# Antibody contacts on a class I SAM-dependent methyltransferase

The target was a class I SAM-dependent methyltransferase from Hyphomicrobiales.

Target sequence: MLDRRPGLQQEFGSFIVEREIEEAYRLRDADIPPGTRFRDVAGPHAAGTYDRLREVFARVDFSNVQKAVMVGCGWRPVTTLYMHDETQVPEVVGLDIVEDAVDCARILGRKFGCDRLRVELADAMTYDYSDAQVIYVASMVTPKADVVARIADTAPPEAQIVLWEPVSLARLWMQTAMHPLDPRLEVIDTGSVNWLTTEVFVRFRWAKR

Starting Fv, with VH and VL each numbered sequentially: VH: EVQLVESGGGLIQPGGSLRLSCAASGLTLDEYAIHWVRQAPGKGLEWVSVLIDRGITYYADSVKGRFTISRNNSKNTLYLQMNSLRAEDTAIYYCARLTFSEPPSWGQGTLVTVSS VL: DIQMTQSPSSVSASVGDRVTITCRASQGVLNNLAWYQQKPGKAPQLLIYAAKYLKSGVPPRFSGSGSGTDFTLTITSLQPEDFASYYCQQKFQSFGVTFGGGTKVEIK

The two are predicted to dock like this:
């Protein structure tokens, strides 16, 4: 029972995030030959993540997508780099409010030659999503429900929104936007449950035309 | 090579106003956060303010309602408008890039003295 | 509103001594903690980032440890150039940055 020790659940979430930060700095500092793609140096560490992202983005329609926004891209923006490398979207934007995450992600983007990638220091709760056709919300985004509400306020009616959501024990350290989901949005698909998380695919209720 | 140059410090009476400037080169202010940090004589460092995104501002409690951070993107310059100044606002004011990914950049500082 | 409690406020030490400085955050900040050195009349200089990583050019006698709320800076063999003030700084997000109160390391 994790709730018998105050702070244990916070400590568990902290280890996950701290591990990500440490791996990002190691990769930033590694000697990486020009022309190397992120997938070529991600090794076994990212192999499962790439299989999952392939499944996620297979469910997204990229026809007519001009801009994709990755909310909460983090220090090592795996989903953002995957989107850049594995799709033809002309503008791939990573957002984070943490200055050091943005700086590190920019360095990694340059190392891997990601010319269509922009990483922005921004507050997702005030960002204008009006030109984004694909929006991905990372699992550790906070306050997640408010960010999703802002997306609903500003995103175009054709937006495809992917929420990386906690399942089971992960709710102890990851916020959910699903209980309740913003009433302007509806679920259209759900990804495979990966031990602690799943992807939830949502759109505007009126987008069915 | 990021360079930050503060100016606008000086001697002012309590209740007065002063505007500090931070001229930046080697980066663009519309893409990067630059912070104001101050240090009273013989005292420690105190974070003051930051401007992120378009118009999103944060302030230390000690200056809320009296100080306003802003920028002019065409001049690549950050400002700190300080109103209702008090003796405890006496400090060297730095603008600084606070980052772990690259060496942080601090200006040389500009002295603000609030004294009757 | 994350408060940083830094101790001691000063320490008198001799060349070759081991000096330990601590910071405690009022809530968890992960490993988003930096240590700065400041000499009189100069702007602060980054020593350690992400709690434990030395900035390029920083001598290995400096080390950092900790995560979450409790952090330590250690100088294992104090040198004459190390007599300075030291500050911890949390930067969990781009806003709400706070510094510890500082530690002045003085020659005994």
């Amino acid at each position: 029972m994790l709730d018998r020790r105050p702070g244990l659940q916070q400590e568990f979430g902290s280890f996950i995030v701290e591990r990500e930060i440490e791996e990002a700095y190691r990769l930033r500092d590694a000697d990486i030959p020009p022309g190397t793609r992120f997938r070529d140096v991600a090794g076994p560490h990212a192999a499962g993540t790439y299989d999952r992202l392939r499944e996620v983005f297979a469910r997204v329609d990229f026809s007519n997508v001009q801009k994709a926004v990755m909310v909460g891209c983090g220090w090592r923006p795996v989903t953002t780099l995957y989107m850049h490398d594995e799709t033809q979207v002309p503008e791939v934007v990573g957002l984070d409010i943490v200055e050091d995450a943005v700086d590190c992600a920019r360095i990694l983007g340059r190392k891997f030659g990601c010319d269509r990638l922009r990483v922005e220091l921004a507050d997702a709760m005030t960002y204008d999503y009006s030109d984004a056709q694909v929006i991905y919300v990372a699992s550790m985004v906070t306050p997640k429900a408010d960010v999703v509400a802002r997306i609903a306020d500003t995103a175009p009616p054709e937006a495809q929104i992917v929420l990386w959501e906690p399942v089971s024990l992960a709710r102890l350290w990851m916020q959910t936007a699903m209980h309740p989901l913003d009433p302007r949005l509806e679920v259209i698909d759900t990804g495979s449950v990966n031990w602690l998380t799943t992807e939830v695919f949502v759109r505007f209720r009126w987008a069915k035309r | 090579e990021v360079q930050l140059v503060e100016s606008g410090g000086g001697l002012i009476q309590p209740g007065g106003s002063l505007r500090l400037s931070c001229a930046a080169s080697g980066l663009t202010l519309d893409e990067y956060a630059i912070h104001w940090v101050r240090q009273a004589p013989g005292k420690g460092l105190e974070w003051v303010s930051v401007l992120i995104d378009r118009g999103i501002t944060y302030y230390a409690d000690s200056v809320k309602g009296r100080f306003t951070i802003s920028r002019n993107n065409s001049k690549n310059t950050l400002y700190l408008q300080m109103n209702s100044l008090r003796a405890e606002d006496t400090a060297i004011y730095y603008c600084a890039r606070l980052t772990f990914s690259e060496p942080p950049s601090w200006g040389q500082g500009t002295l603000v003295t609030v004294s009757s | 509103d994350i408060q940083m409690t830094q101790s001691p406020s000063s320490v008198s030490a001799s060349v070759g001594d081991r000096v330990t400085i601590t910071c405690r955050a009022s809530q968890g900040v992960l490993n988003n903690l930096a240590w700065y050195q400041q000499k009189p009349g100069k702007a602060p200089q980054l020593l350690i980032y992400a709690a434990k990583y030395l900035k390029s050019g920083v001598p290995p006698r400096f080390s950092g440890s900790g995560s979450g709320t409790d952090f330590t800076l250690t100088i294992t063999s104090l040198q004459p150039e190390d007599f300075a003030s030291y500050y911890c700084q949390q930067k969990f997000q781009s806003f709400g940055v706070t510094f510890g109160g500082g530690t002045k390391v003085e020659i005994k």

All structures and binding outcomes here were computed, not measured.

## CDR-H3 and the target's helices

VH Leu98Arg replaced a leucine that grazed target Glu99 and Asp100. Computed binding went down. The arginine only brushed Glu99, while salt bridges from VH Arg97 to target Asp103 and from VL Lys91 to target Glu99 disappeared. The extra charge may have unsettled its neighbours' pairings.

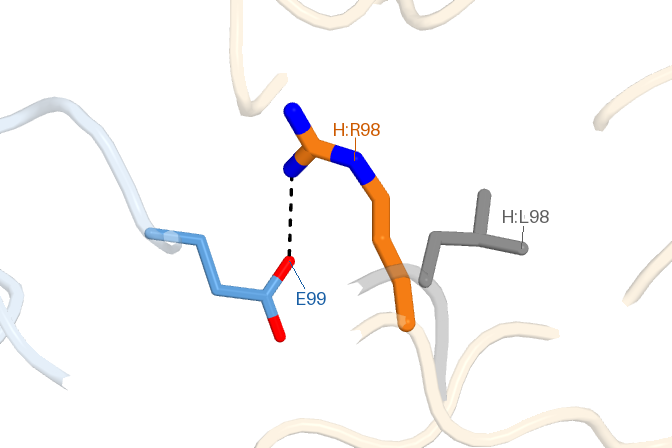
VH Leu98Arg beside target Glu99, with the old side chain gray, the new one orange and target residues blue. Dashes in these pictures mark polar contacts in a single prediction; only those that persist from model to model count as bonds in the text.

The next variant combined VH Tyr32Lys, VL Leu30Phe and VL Tyr53Asp. VH Tyr32 had skimmed target Asp103 and Arg106, VL Leu30 lay against Ser14, Val17 and Glu18, and VL Tyr53 rested on Glu22. Predicted binding was about the same, so the starting design remained the running best. Phenylalanine covered the same helical patch, lysine found no lasting partner, and aspartate just reached target Tyr25.

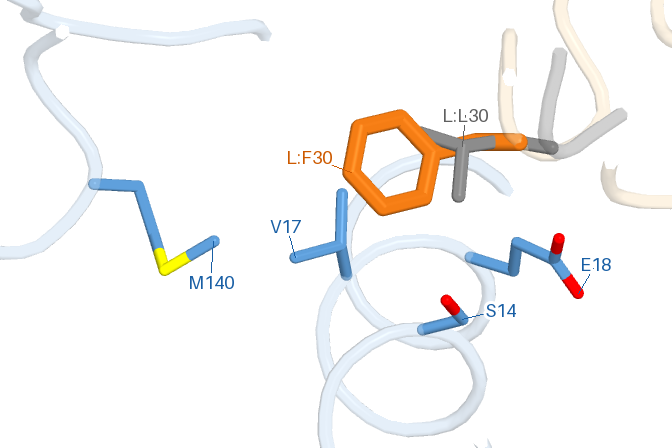
VL Leu30Phe with target Ser14, Val17, Glu18 and Met140.

VL Tyr53Arg changed that same tyrosine on target Glu22, this time alone. The variant was predicted to bind better and became the running best. Arginine lay against target Tyr25 and formed a salt bridge with Asp29. That pairing, unavailable to tyrosine or aspartate, probably outweighed the nearby positive charge of target Arg28.

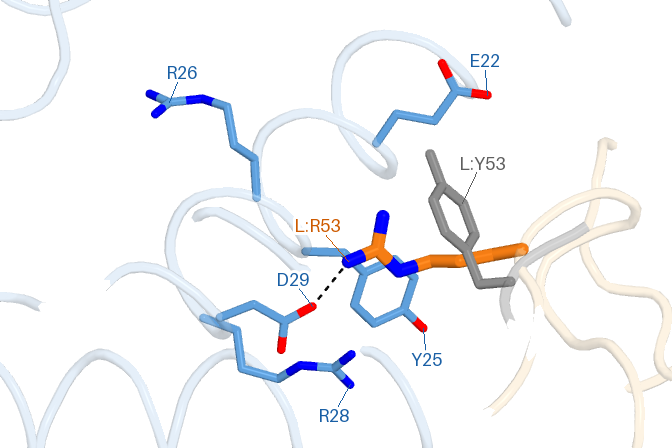
VL Tyr53Arg with target Glu22, Tyr25, Arg26, Arg28 and Asp29.

## CDR-H2 and CDR-L3 around target Ile97 and Leu121

VH Tyr58Asn and VL Ser94Ala removed a tyrosine lightly touching target Asp123 and a hydroxyl bonded to the backbone of target Glu99. The predicted effect was neutral, and neither was kept. Asparagine made no stable contact, but alanine settled against target Ile97, perhaps trading a hydrogen bond for comparable nonpolar contact.

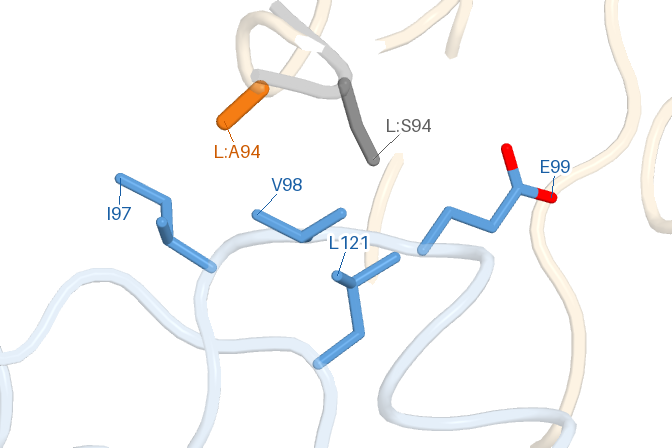
VL Ser94Ala with target Ile97, Val98, Glu99 and Leu121.

VH Ile52Pro altered a residue packed against target Leu121. Computed binding held steady, and the running best stood. Proline also met Leu121, suggesting that its compact ring supplied enough hydrophobic surface.

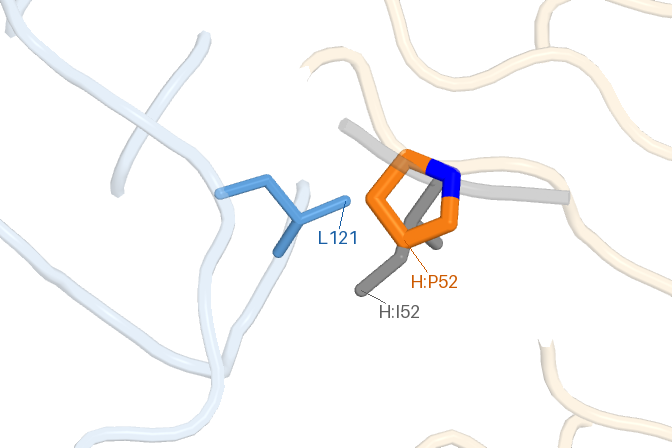
VH Ile52Pro beside target Leu121.

VL Gln93Asn shortened a side chain with no persistent target contact. By the model, this variant was about as likely to bind, and it was set aside. Asparagine grazed target Ile97 and VH Tyr58 gained a hydrogen bond to Asp123, apparently too little to matter.

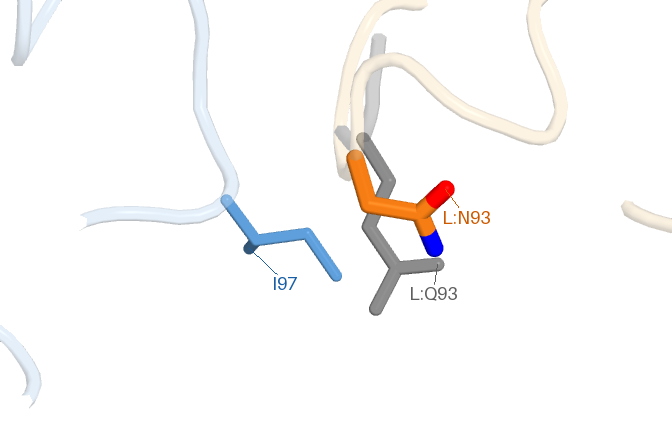
VL Gln93Asn beside target Ile97.

## The Tyr25 helix and the Glu120 strand

VL Tyr49Pro, Arg53Lys and Phe95Tyr came together. VL Tyr49 had packed against target Tyr25 and hydrogen-bonded to Arg28, VL Arg53 had paired with Asp29, and VL Phe95 had covered Ile97 and Leu121. The variant was predicted to bind far worse. No reliable bound arrangement emerged, so contacts could not explain the drop. Proline in a framework strand was a plausible culprit, though it was not tested alone.

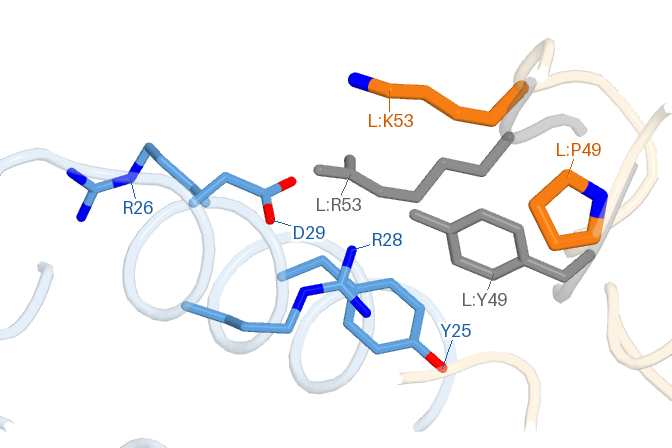
VL Arg53Lys and Tyr49Pro with target Tyr25, Arg26, Arg28 and Asp29.

VH Asp53Gly, VH Ile56Ser and VL Lys91Gly each trimmed a side chain. The aspartate had paired with target Arg106 and bonded to the Leu121 backbone, but sat near the like charge of Glu120. The isoleucine had grazed target Thr126, and the lysine had paired with Asp100. Computed binding went up, and all three were carried forward.

VH Ser56 now hydrogen-bonded to target Thr126, while the glycines made little or no contact. Elsewhere, the VH Ala33 backbone bonded to target Glu99, and VH Tyr58 to Asp123. Less crowding and less repulsion from Glu120 may have repaid the lost salt bridges, but no single replacement could be credited.

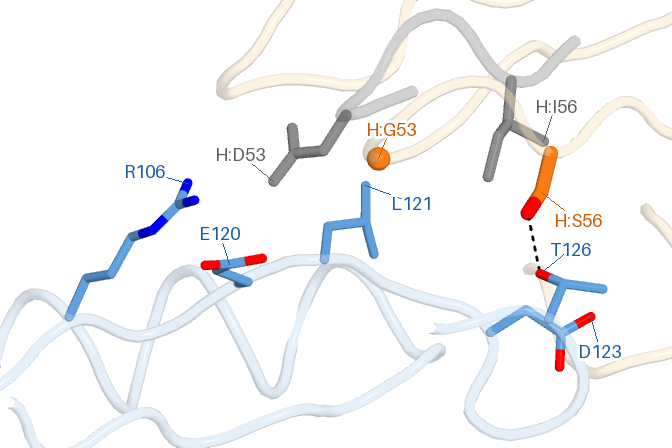
VH Asp53Gly and Ile56Ser with target Arg106, Glu120, Leu121, Asp123 and Thr126.

Next came VH Arg54Leu, VH Thr99Leu and VL Leu30Thr. The arginine had paired with target Glu120, close to Arg118; the threonine had hydrogen-bonded to Asp100 and Asp103; the leucine had covered Ser14, Val17 and Glu18. The predicted effect was negative, and the variant was dropped. VL Thr30 kept its patch, but VH Leu54 lost touch with the target, VH Leu99 offered only packing, and VH Arg97 lost salt bridges to Glu99 and Asp103. Stripping polar partners from an acidic surface was the likely cost.

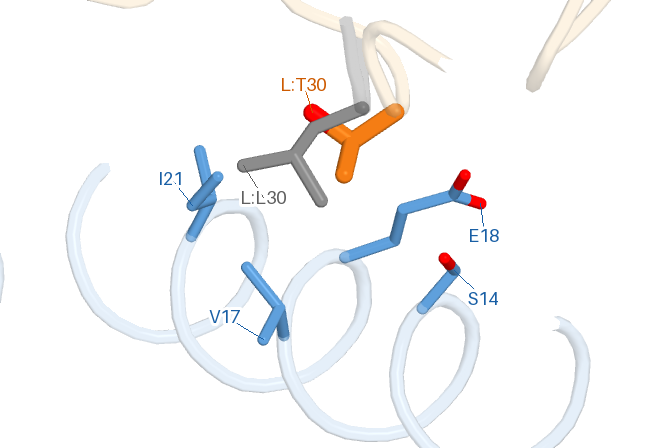
VL Leu30Thr with target Ser14, Val17, Glu18 and Ile21.

## Between target Tyr25 and Ile107

VH Phe100Tyr added a hydroxyl to a ring nestled among target Tyr25, Asp100, Asp103, Cys104 and Ile107. VL Tyr49Phe, made with it, removed the hydroxyl bonded to target Arg28. By the model, the pair was less likely to bind and was not kept. VH Tyr100 only skimmed the aspartates, perhaps because its hydroxyl fitted poorly, and VL Phe49 retained Tyr25 but lost the hydrogen bond. Either loss could have been responsible.

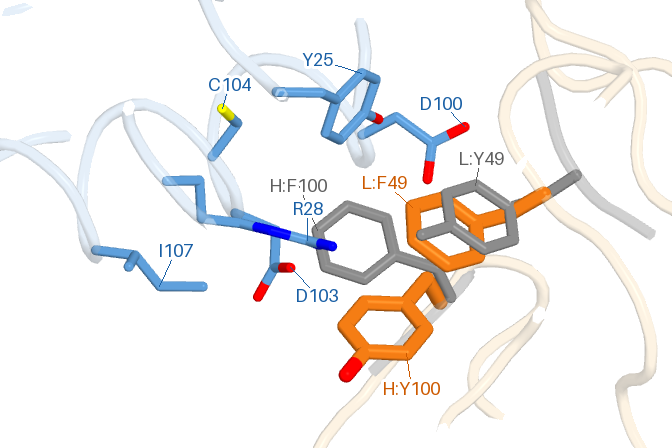
VH Phe100Tyr and VL Tyr49Phe with target Tyr25, Arg28, Asp100, Asp103, Cys104 and Ile107.

VH Phe100Glu changed the same ring, alongside VL Phe92Leu, whose phenylalanine barely reached target Val98. Computed binding fell steeply, and the complex could not be placed with confidence. Swapping an aromatic ring for a carboxylate beside target Asp100 and Asp103 seemed the likelier cause.

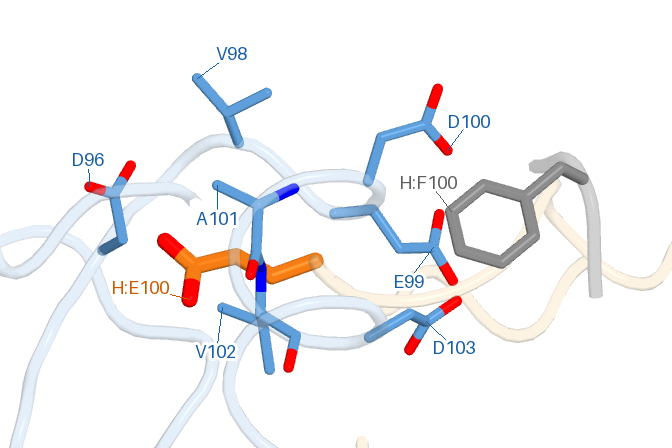
VH Phe100Glu laid onto the earlier design's pose, with target Asp96 and Val98 through Asp103.

## Target Ile97, Leu121 and Trp75

VH Ile52Pro and VL Gln93Asn then returned as a pair. By now the isoleucine touched both target Ile97 and Leu121, and the glutamine grazed Ile97. This variant was predicted to bind better and became the running best. Proline kept Leu121 while asparagine packed against Ile97. VH His35 regained a hydrogen bond to target Glu99 as VH Ala33 and Arg97 let go of it, and VL Asn32 met target Trp75. Each replacement had been neutral earlier, so the gain probably depended on their combination or on the trimmed side chains introduced since.

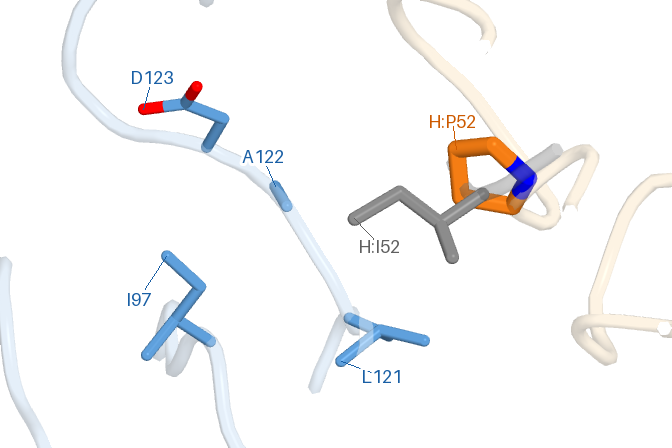
VH Ile52Pro with target Ile97, Leu121, Ala122 and Asp123.

VH Pro52Ser, VH Leu98Trp and VL Phe95Ile followed. The proline had rested on target Leu121, the leucine had brushed Glu99 and Asp100, and the phenylalanine had spanned Ile97, Leu121, Ala122 and Asp123. The predicted effect was strongly negative, with no dependable pose to inspect. Thinner hydrophobic cover over Leu121, or the bulk of tryptophan, might have been to blame.

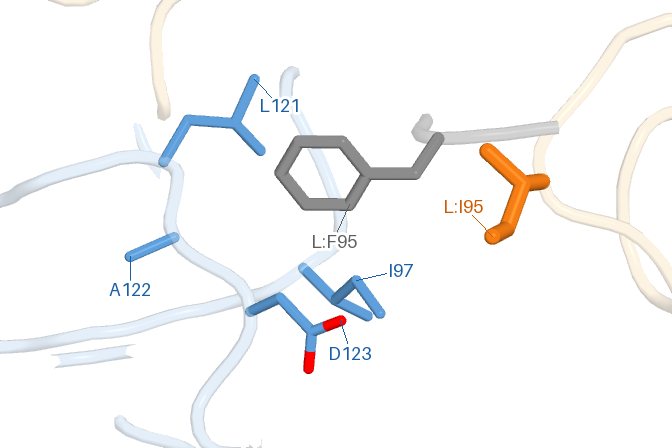
VL Phe95Ile laid onto the earlier design's pose, with target Ile97, Leu121, Ala122 and Asp123.

Another variant joined VH Ser101Pro with VL Asn32Tyr and Gly91Ala. The serine had hydrogen-bonded to target Asp103, the asparagine lay against Trp75, and the glycine just touched Val98. It was far less likely to bind, by the model, and its placement was too uncertain to read contacts. Proline may have distorted CDR-H3, or the larger VL residues may have crowded the interface.

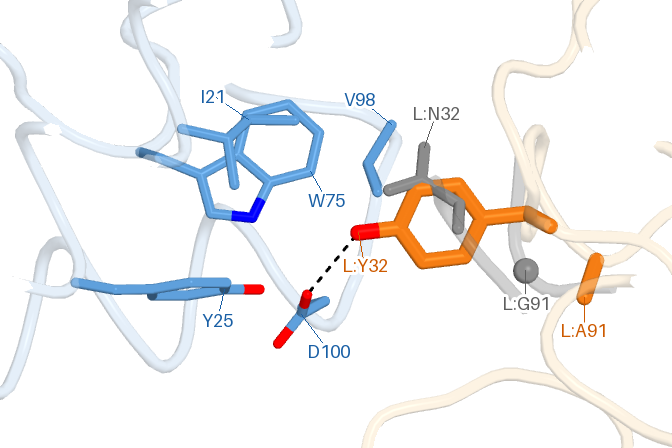
VL Asn32Tyr and Gly91Ala with target Ile21, Tyr25, Trp75, Val98 and Asp100.

## Around target Arg28 and Asp103

VH Ser101Asn and VL Tyr49Trp replaced the hydroxyl-bearing partners of target Asp103 and Arg28, respectively. Computed binding went down sharply, and the running best stood. Asparagine bonded to Arg28 and the Asp100 backbone instead of Asp103, while tryptophan kept only Tyr25. VH Phe100 lost its packing against target Tyr25 and Asp103, suggesting that the larger neighbours had displaced it.

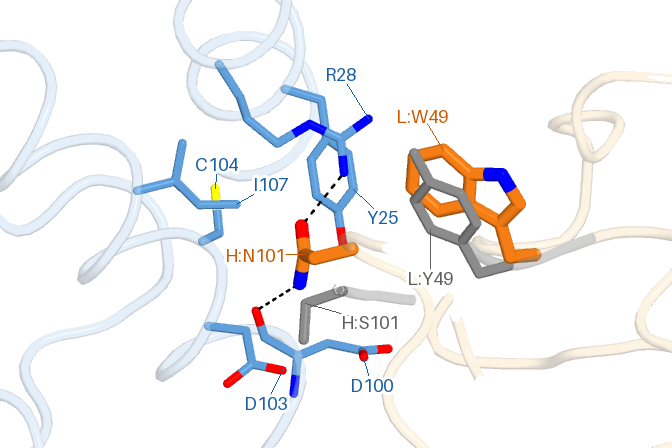
VH Ser101Asn and VL Tyr49Trp with target Tyr25, Arg28, Asp100, Asp103, Cys104 and Ile107.

## What the predictions favor

The best design carried VH Ile52Pro, Asp53Gly and Ile56Ser with VL Tyr53Arg, Lys91Gly and Gln93Asn. It was predicted to bind far better than the start, with a confidently modelled interface.

Its sequence: VH: EVQLVESGGGLIQPGGSLRLSCAASGLTLDEYAIHWVRQAPGKGLEWVSVLPGRGSTYYADSVKGRFTISRNNSKNTLYLQMNSLRAEDTAIYYCARLTFSEPPSWGQGTLVTVSS VL: DIQMTQSPSSVSASVGDRVTITCRASQGVLNNLAWYQQKPGKAPQLLIYAAKRLKSGVPPRFSGSGSGTDFTLTITSLQPEDFASYYCQQGFNSFGVTFGGGTKVEIK

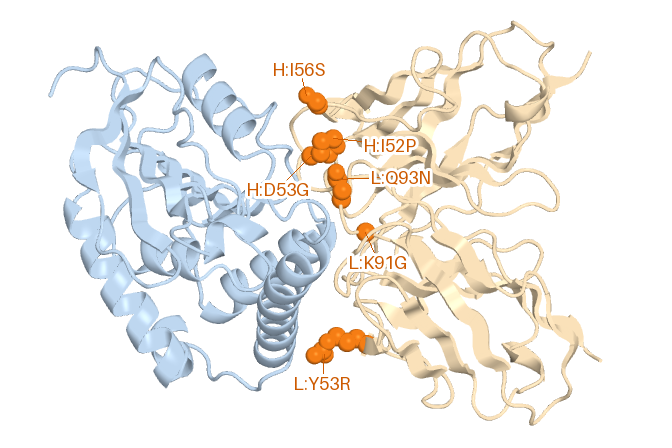
The final complex, with the target pale blue, the binder pale orange and side chains that differ from the start as orange spheres.

The predictions favored aromatic packing around target Tyr25, from phenylalanine at VH 100 and tyrosine at VL 49, whose hydroxyl reached Arg28. Arginine at VL 53, the only gain traced to a single replacement, paired with target Glu22 and Asp29 in the best design. The acidic stretch from target Glu99 to Asp103 suited polar partners: VH His35, Arg97, Thr99 and Ser101. Target Ile97 and Leu121 favored close packing from VH Pro52, VL Asn93 and VL Phe95. Nearby, VH Arg54 and Ser56 served target Glu120 and Thr126, and glycines at VH 53 and VL 91 may have made room.

The predictions argued against arginine at VH 98, despite the acids nearby. Every variant that altered VL Tyr49, VL Phe95, VH Phe100 or VH Ser101 also had lower computed binding, although always with other replacements present, so these residues looked safest left alone.